Mutating a minibinder against a GntR C-terminal domain-containing protein

The target was a GntR C-terminal domain-containing protein from Lentisphaerota, possibly one domain of a longer chain. Its binding site lay almost entirely on helices and mixed hydrophobic, polar and charged side chains.

Target sequence: MNLMETEMVVREYIASQDADSSQYVSERDIAERFKMNRSNSRKLLMKLEGEGLLECLPQRGYRRVDYSNTTNRTFFTVRSSIESEAARLAAERAGREDILRLMLILDDADAVLKQGELKKFPRLDGDFHRALVNASHDNMLKKLFSFIYIPTFCKSVVVEYAFGAHEAHRKIFEAVRSHDSEEAMRMVHAHIGGMITLESKIEVEQ

Starting binder, 78 residues: SDEEELEKKLKIAAKVMRPMALSVAKLPNPKEDFAKALKLLKFALKKEVGFNEEDLKRAEKIGWKVYDDVMKEVEAQQ

The predicted pose of the binder on its target:
């Protein structure tokens, strides 16, 4: 298992530690569990702390940052806020390279959906939203998005509603390309608001 | 200057907070949902943007003002 695959498995393990038991993990625990040396375990845990996923408590180890009742809804709400402002700016600031990048992502997503490869859509969804935020050319929004995107990795909602999400992405793109700041912001807000609603519906069904 | 840079960052934070308030405005518990979102945004501002505790207090005050304004707007539209 390479370093990239190990990191993904460790992230998933940490995310699953939301039981009532202690959520502290040590460098040693991670190294033993995932069969990595302690230096690599330390580097990974420091990386996750720097990304805001973990906090280090002296003499106790690392734990997942406690957002107190944080849910997918909370992450989508903050993501919506960041991306709505980013879309408004992107409509004003996107250059030729930004527009081309967005178009290529949309073309790839269209092909993936036409071929029935729905499990590939979450990556393209993430690519679209990151490219949109990058097109804002605002370093603060880029940093905020990079933080919130990683903790809000929820594939099930995106796969289930992939066709609707792709349609929304096209509308957002057209608003950005047309330099319509208000429409771009409104389209992102409606799109992410739809995901918050769908997430709530899934939780109620269980 | 540092003060000018902080004011630019606070202005962007305020602009982000308006869609955040709109996202929760018609939910059953908008104040609770906004508080949770604001807590997460403040953490991101601290870790990624480098806000100190004083800056975070200013951002929180701005956030609740934006929230109050949005809630009044939503009520007025019924």
């Amino acid at each position: 298992m390479n370093l990239m695959e190990t990191e993904m498995v460790v992230r998933e393990y940490i995310a699953s530690q939301d039981a009532d038991s202690s959520q502290y993990v040590s460098e040693r625990d991670i190294a033993e569990r995932f069969k990595m040396n302690r230096s690599n375990s330390r580097k990974l845990l420091m990386k996750l702390e720097g990304e805001g996923l973990l906090e280090c408590l002296p003499q106790r180890g690392y734990r997942r940052v406690d957002y107190s009742n944080t849910t997918n809804r909370t992450f989508f709400t903050v993501r919506s806020s960041i991306e709505s402002e980013a879309a408004r700016l992107a409509a004003e600031r996107a250059g030729r390279e930004d527009i081309l990048r967005l178009m290529l992502i949309l073309d790839d997503a269209d092909a993936v959906l036409k071929q029935g490869e729905l499990k590939k859509f979450p990556r393209l969804d993430g690519d679209f939203h990151r490219a949109l935020v990058n097109a804002s050319h605002d370093n603060m929004l880029k940093k905020l998005f990079s933080f919130i995107y990683i903790p809000t990795f929820c594939k099930s909602v995106v796969v289930e509603y992939a066709f609707g999400a792709h349609e929304a992405h096209r509308k957002i793109f057209e608003a950005v390309r047309s330099h319509d700041s208000e429409e771009a912001m409104r389209m992102v807000h409606a799109h992410i608001g739809g995901m918050i609603t769908l997430e709530s519906k899934i939780e109620v069904e269980q | 200057s540092d003060e000018e840079e902080l004011e630019k960052k606070l202005k962007i934070a305020a602009k982000v907070m308006r869609p955040m308030a709109l996202s929760v405005a018609k939910l059953p518990n908008p104040k609770e949902d906004f508080a949770k979102a604001l807590k997460l945004l403040k953490f991101a501002l601290k870790k990624e943007v480098g806000f100190n505790e004083e800056d975070l207090k200013r951002a929180e005050k701005i956030g609740w003002k934006v929230y109050d304004d949005v809630m009044k707007e939503v009520e007025a539209q019924q």

Every effect on binding described here, like every structure, was computed rather than measured. The binder met the target with two helices, and each round mutated the current lead, the best design up to that point.

1. E48D shortened a glutamate on binder helix 2 that rested against the target's K143 and F147. Computed binding fell sharply. D48 touched the target's E51 instead, and binder L41 lost target V78. Since the charge was unchanged, the longer side chain probably mattered for its reach.

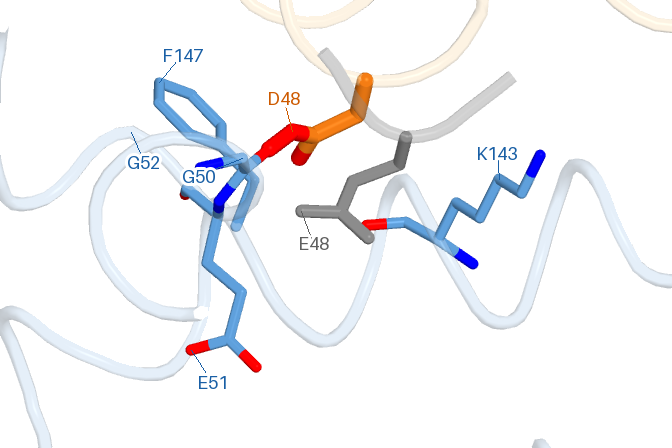
E48D near target E51, K143 and F147, with the old side chain gray, the new one orange and target residues blue. Throughout, dashed lines are the polar contacts of just the one model drawn; the discussion ignores those that don't recur across predictions.

2. I12T/L40R/A44E changed three nonpolar residues. On the target, helix 1's I12 met M140 and L141, helix 2's L40 lay against T74, F75, V78, F147 and I148, and neighboring A44 touched F147. The variant underperformed badly in silico and could not be placed reliably on the target. Polar and charged groups likely suited this oily surface poorly, though no single mutation could be blamed.

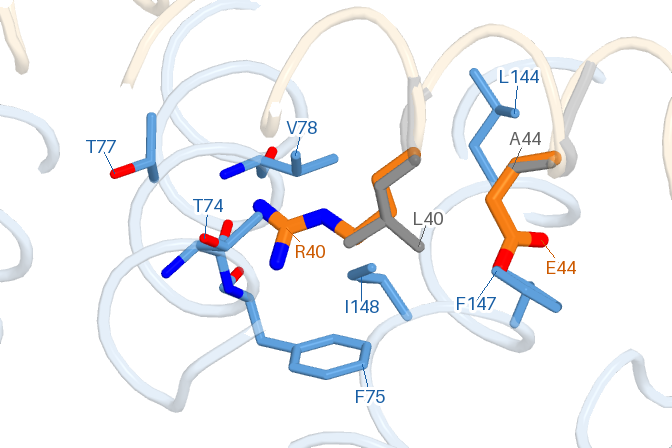
L40R and A44E, laid onto the earlier design's pose, near target F75, V78, F147 and I148.

3. M20T replaced a helix 1 methionine that leaned on the target's S81. Predicted binding went down. T20 touched target T77 and hydrogen-bonded to S81, which also gained a backbone hydrogen bond with binder V16. However, binder A37 and L41 lost target T77 and V78, respectively. The new bonds apparently did not repay the lost packing.

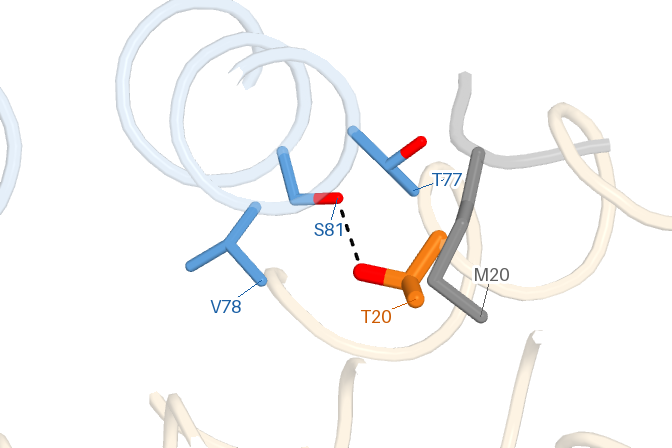
M20T beside target T77, V78 and S81.

4. K9F/S23A/L41M altered both helices. K9 had rested on target M140, S23 had grazed target T77, S80, H189 and I196, and L41 had contacted target V78 and L144. The combination underperformed the current lead in silico. F9 found no stable partner, A23 remained peripheral, and M41 moved to target I82. Binder V24 gained target T77, but binder I12 and V16 lost L141 and I82, respectively, suggesting that helix 1 sat less snugly.

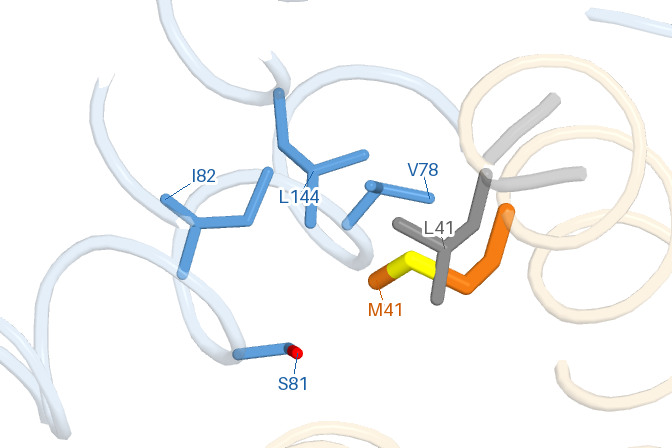
L41M among target V78, S81, I82 and L144.

5. K9W changed only the lysine lying against target M140. Computed binding declined. W9 kept that contact, but binder V49 lost target M140 and L144, binder L41 lost target V78, and binder K36 approached the similarly charged target R73. A bulky ring here may have unsettled the surrounding packing.

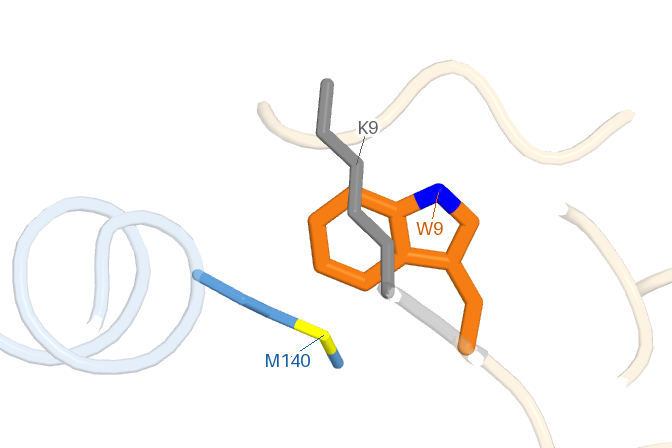
K9W next to target M140.

6. A44W put the largest side chain in place of the helix 2 alanine touching target F147. Modelled binding dropped steeply. W44 reached target Y67, F75, F147 and I148, yet binder L41 again lost target V78 and binder K36 neared target R73. The rigid ring probably fitted only at its neighbors' expense.

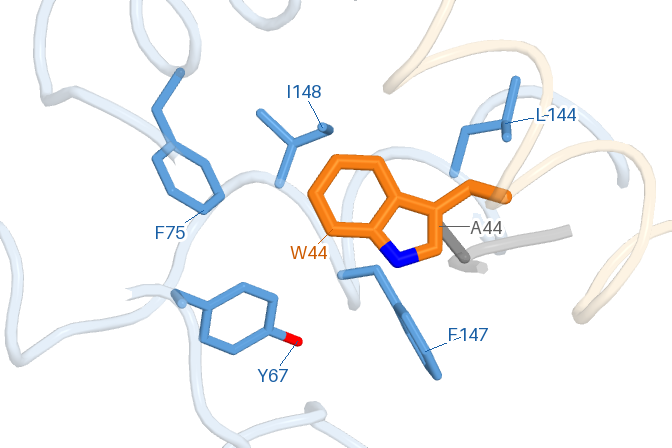
A44W among target Y67, F75, L144, F147 and I148.

7. L27Q replaced a binder loop leucine that only brushed the target's R73. The variant outperformed the starting design in silico and became the current lead. Q27 hydrogen-bonded to that arginine, although binder A37 lost its packing against target T77. An amide can accept a hydrogen bond where leucine cannot, which plausibly explained the gain. All later variants carried L27Q.

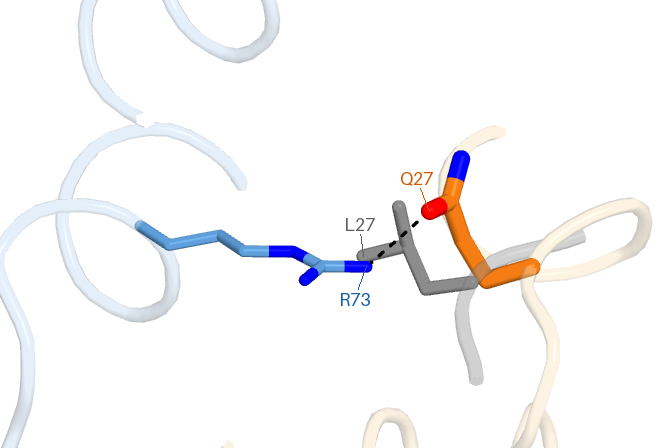
L27Q beside target R73.

8. K15P/V16I/E48D paired two helix 1 mutations with the shortening of E48, which rested on target K143 and F147. K15 had touched target E85 close to R88, and V16 had nestled against target S81, I82 and E85. Computed binding went down. P15 kept E85, while I16 gained a backbone hydrogen bond to S81 but lost I82, and D48 scarcely reached the target. Binder S23 and A37 gained contacts, while K9, I12 and P19 lost some. Proline may have distorted the helix, but E48D had already been harmful alone.

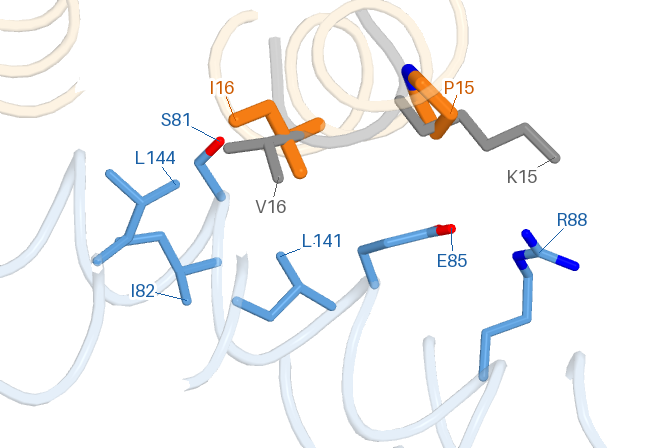
V16I and K15P near target S81, I82, E85 and R88.

9. I12V/K15R/K36D trimmed the isoleucine on target M140 and L141, exchanged the lysine near target E85 and R88, and reversed a charge that skimmed target T74. Predicted binding held level, and the mutations were not kept. V12 retained both partners, and D36 stayed marginal. R15 formed a salt bridge with target E85 but also pressed against the positive R88, so attraction and repulsion may have cancelled.

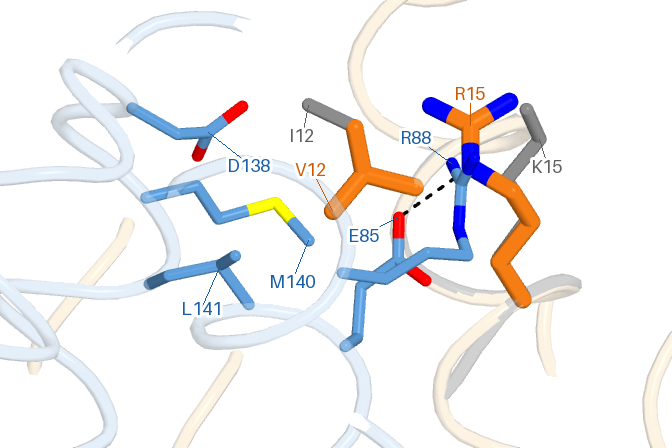
I12V and K15R, with the old binder laid onto the new pose, near target E85, R88, M140 and L141.

10. L40F/A44Y/E48Y placed aromatic rings at three helix 2 positions whose original residues all contacted target F147. The design underperformed by a wide margin in silico, and no dependable pose emerged. Three rings on one helical face probably overcrowded the patch.

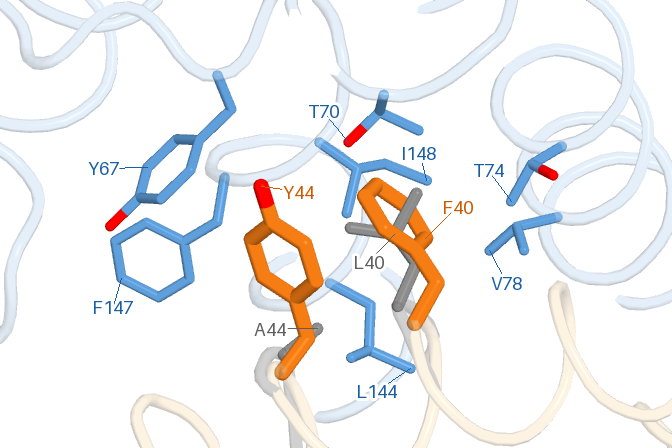
L40F and A44Y with target Y67, T74, V78, F147 and I148.

11. M20Q/L40W/E48M replaced the methionine on target S81, the leucine in the patch around target F75 and V78, and the glutamate on target K143 and F147. Computed binding plunged. The binder's placement was too uncertain to assign contacts. Tryptophan may have been too large for position 40, but its effect was not isolated.

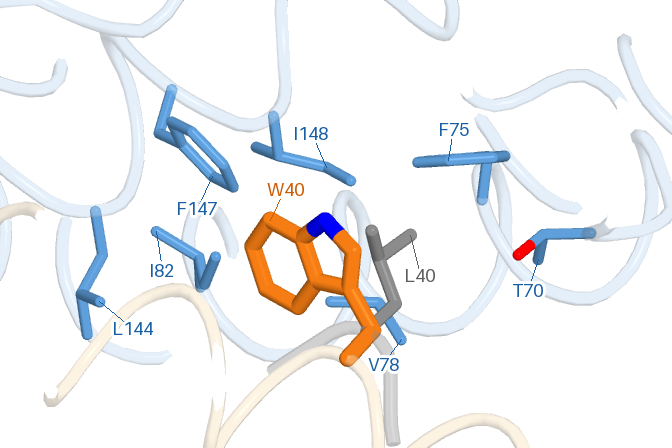
L40W with target F75, V78, L144, F147 and I148.

12. V16F/M20Q/L22T all fell on helix 1, where V16 met target S81, I82 and E85, M20 met target S81, and L22 had no consistent partner. The variant fell far below the current lead in silico. The binder shifted, with F16 extending to target M140, L141 and L144, and Q20 and T22 hydrogen-bonding to target S81 and H189, respectively. Binder K9, I12 and P19 lost contacts, perhaps because the phenylalanine pushed the helix out of position.

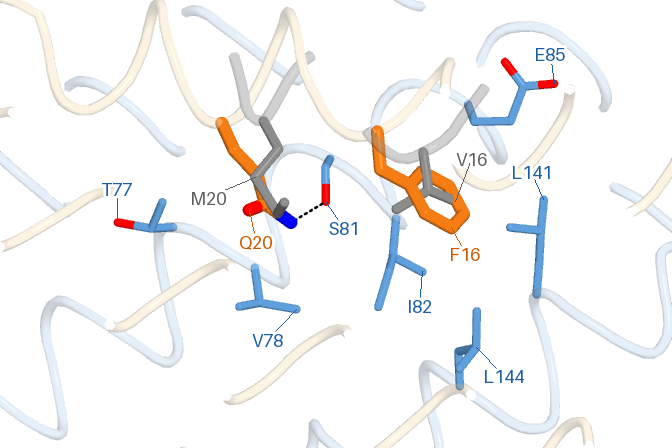
V16F and M20Q near target T77, S81, I82, L141 and L144.

13. K15R alone exchanged the lysine beside target E85 and R88. Modelled binding was essentially unchanged, so the current lead stood. R15 lay against E85 and near R88, as the lysine had, which suggested that the two residues were interchangeable here.

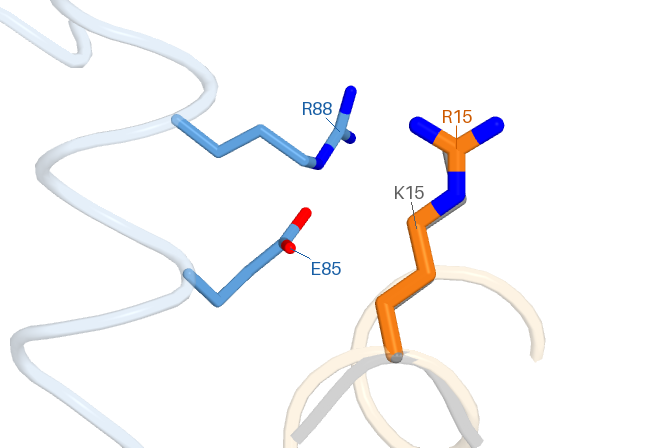
K15R beside target E85 and R88.

14. L22E added a negative charge at a helix 1 position without a lasting target contact. The variant roughly matched the current lead in silico and was not retained. E22 found no partner either, presumably leaving the interface undisturbed.

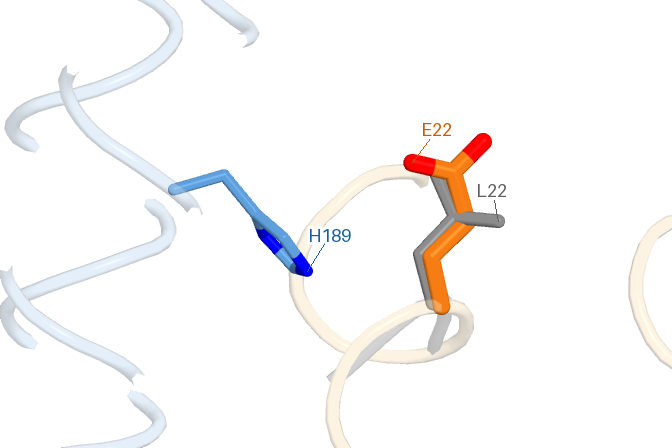
L22E with target H189.

15. P19L/A37D/A44M replaced a helix 1 proline on target S81 and S84, a helix 2 alanine grazing target T74, T77 and V78, and the alanine on target F147. Computed binding went up, and this design became the current lead. L19 kept the proline's partners and added target E85 and M185. D37 formed a salt bridge with target R73, hydrogen-bonded to T74 and touched T77. M44 spread across target V78, L144, F147 and I148. Binder K15 and D33 gained packing against target R88 and R73, while binder M20 and L40 lost packing against target S81 and I148, respectively. Fuller hydrophobic contact and complementary charge probably helped, with flexible methionine fitting where rings had not, but the credit could not be divided among the three mutations.

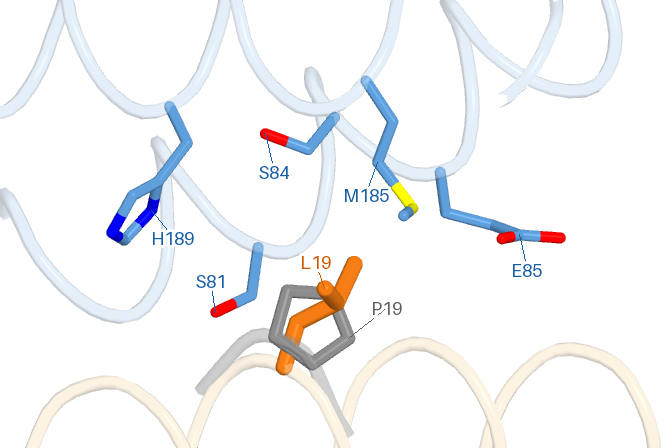
P19L among target S81, S84, E85, M185 and H189.

The best design overall was P19L/L27Q/A37D/A44M. It far outperformed the start in silico, and its interface was predicted with confidence.

Final binder: SDEEELEKKLKIAAKVMRLMALSVAKQPNPKEDFAKDLKLLKFMLKKEVGFNEEDLKRAEKIGWKVYDDVMKEVEAQQ

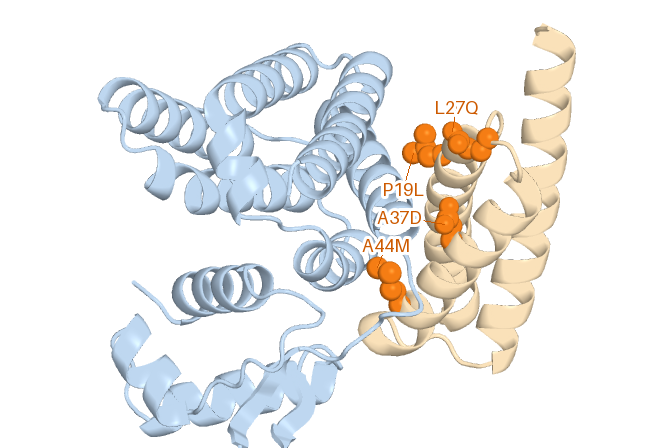
The whole final complex, with the target pale blue, the binder pale orange and side chains that differ from the start as orange spheres.

The predictions favored nonpolar side chains of moderate size over the target's hydrophobic surface. On binder helix 1, these were I12 against target M140 and L141, V16 against target I82, and L19 reaching target M185. On helix 2, L40, M44, L45 and V49, joined by the original F43, covered target F75, V78, M140, L144, F147 and I148. Binder K9, M20 and E48 were best left alone, since the single replacement tried at each lowered computed binding.

Near the target's R73 and T74, the predictions favored polar or acidic partners. Glutamine at binder position 27 was the only gain isolated to one mutation, although in the final complex it was D33 and D37 that engaged the arginine. Binder position 15 tolerated arginine, and position 22 tolerated glutamate.

The predictions disfavored shortening binder E48 and putting tryptophan at positions 9 or 44. Less certainly, because they came only in combinations, they also disfavored aromatic rings at 16 or 40, proline at 15, and charges at 40 or 44. Added contacts or hydrogen bonds were not enough in themselves, and the favored designs gained them while keeping most of the existing packing.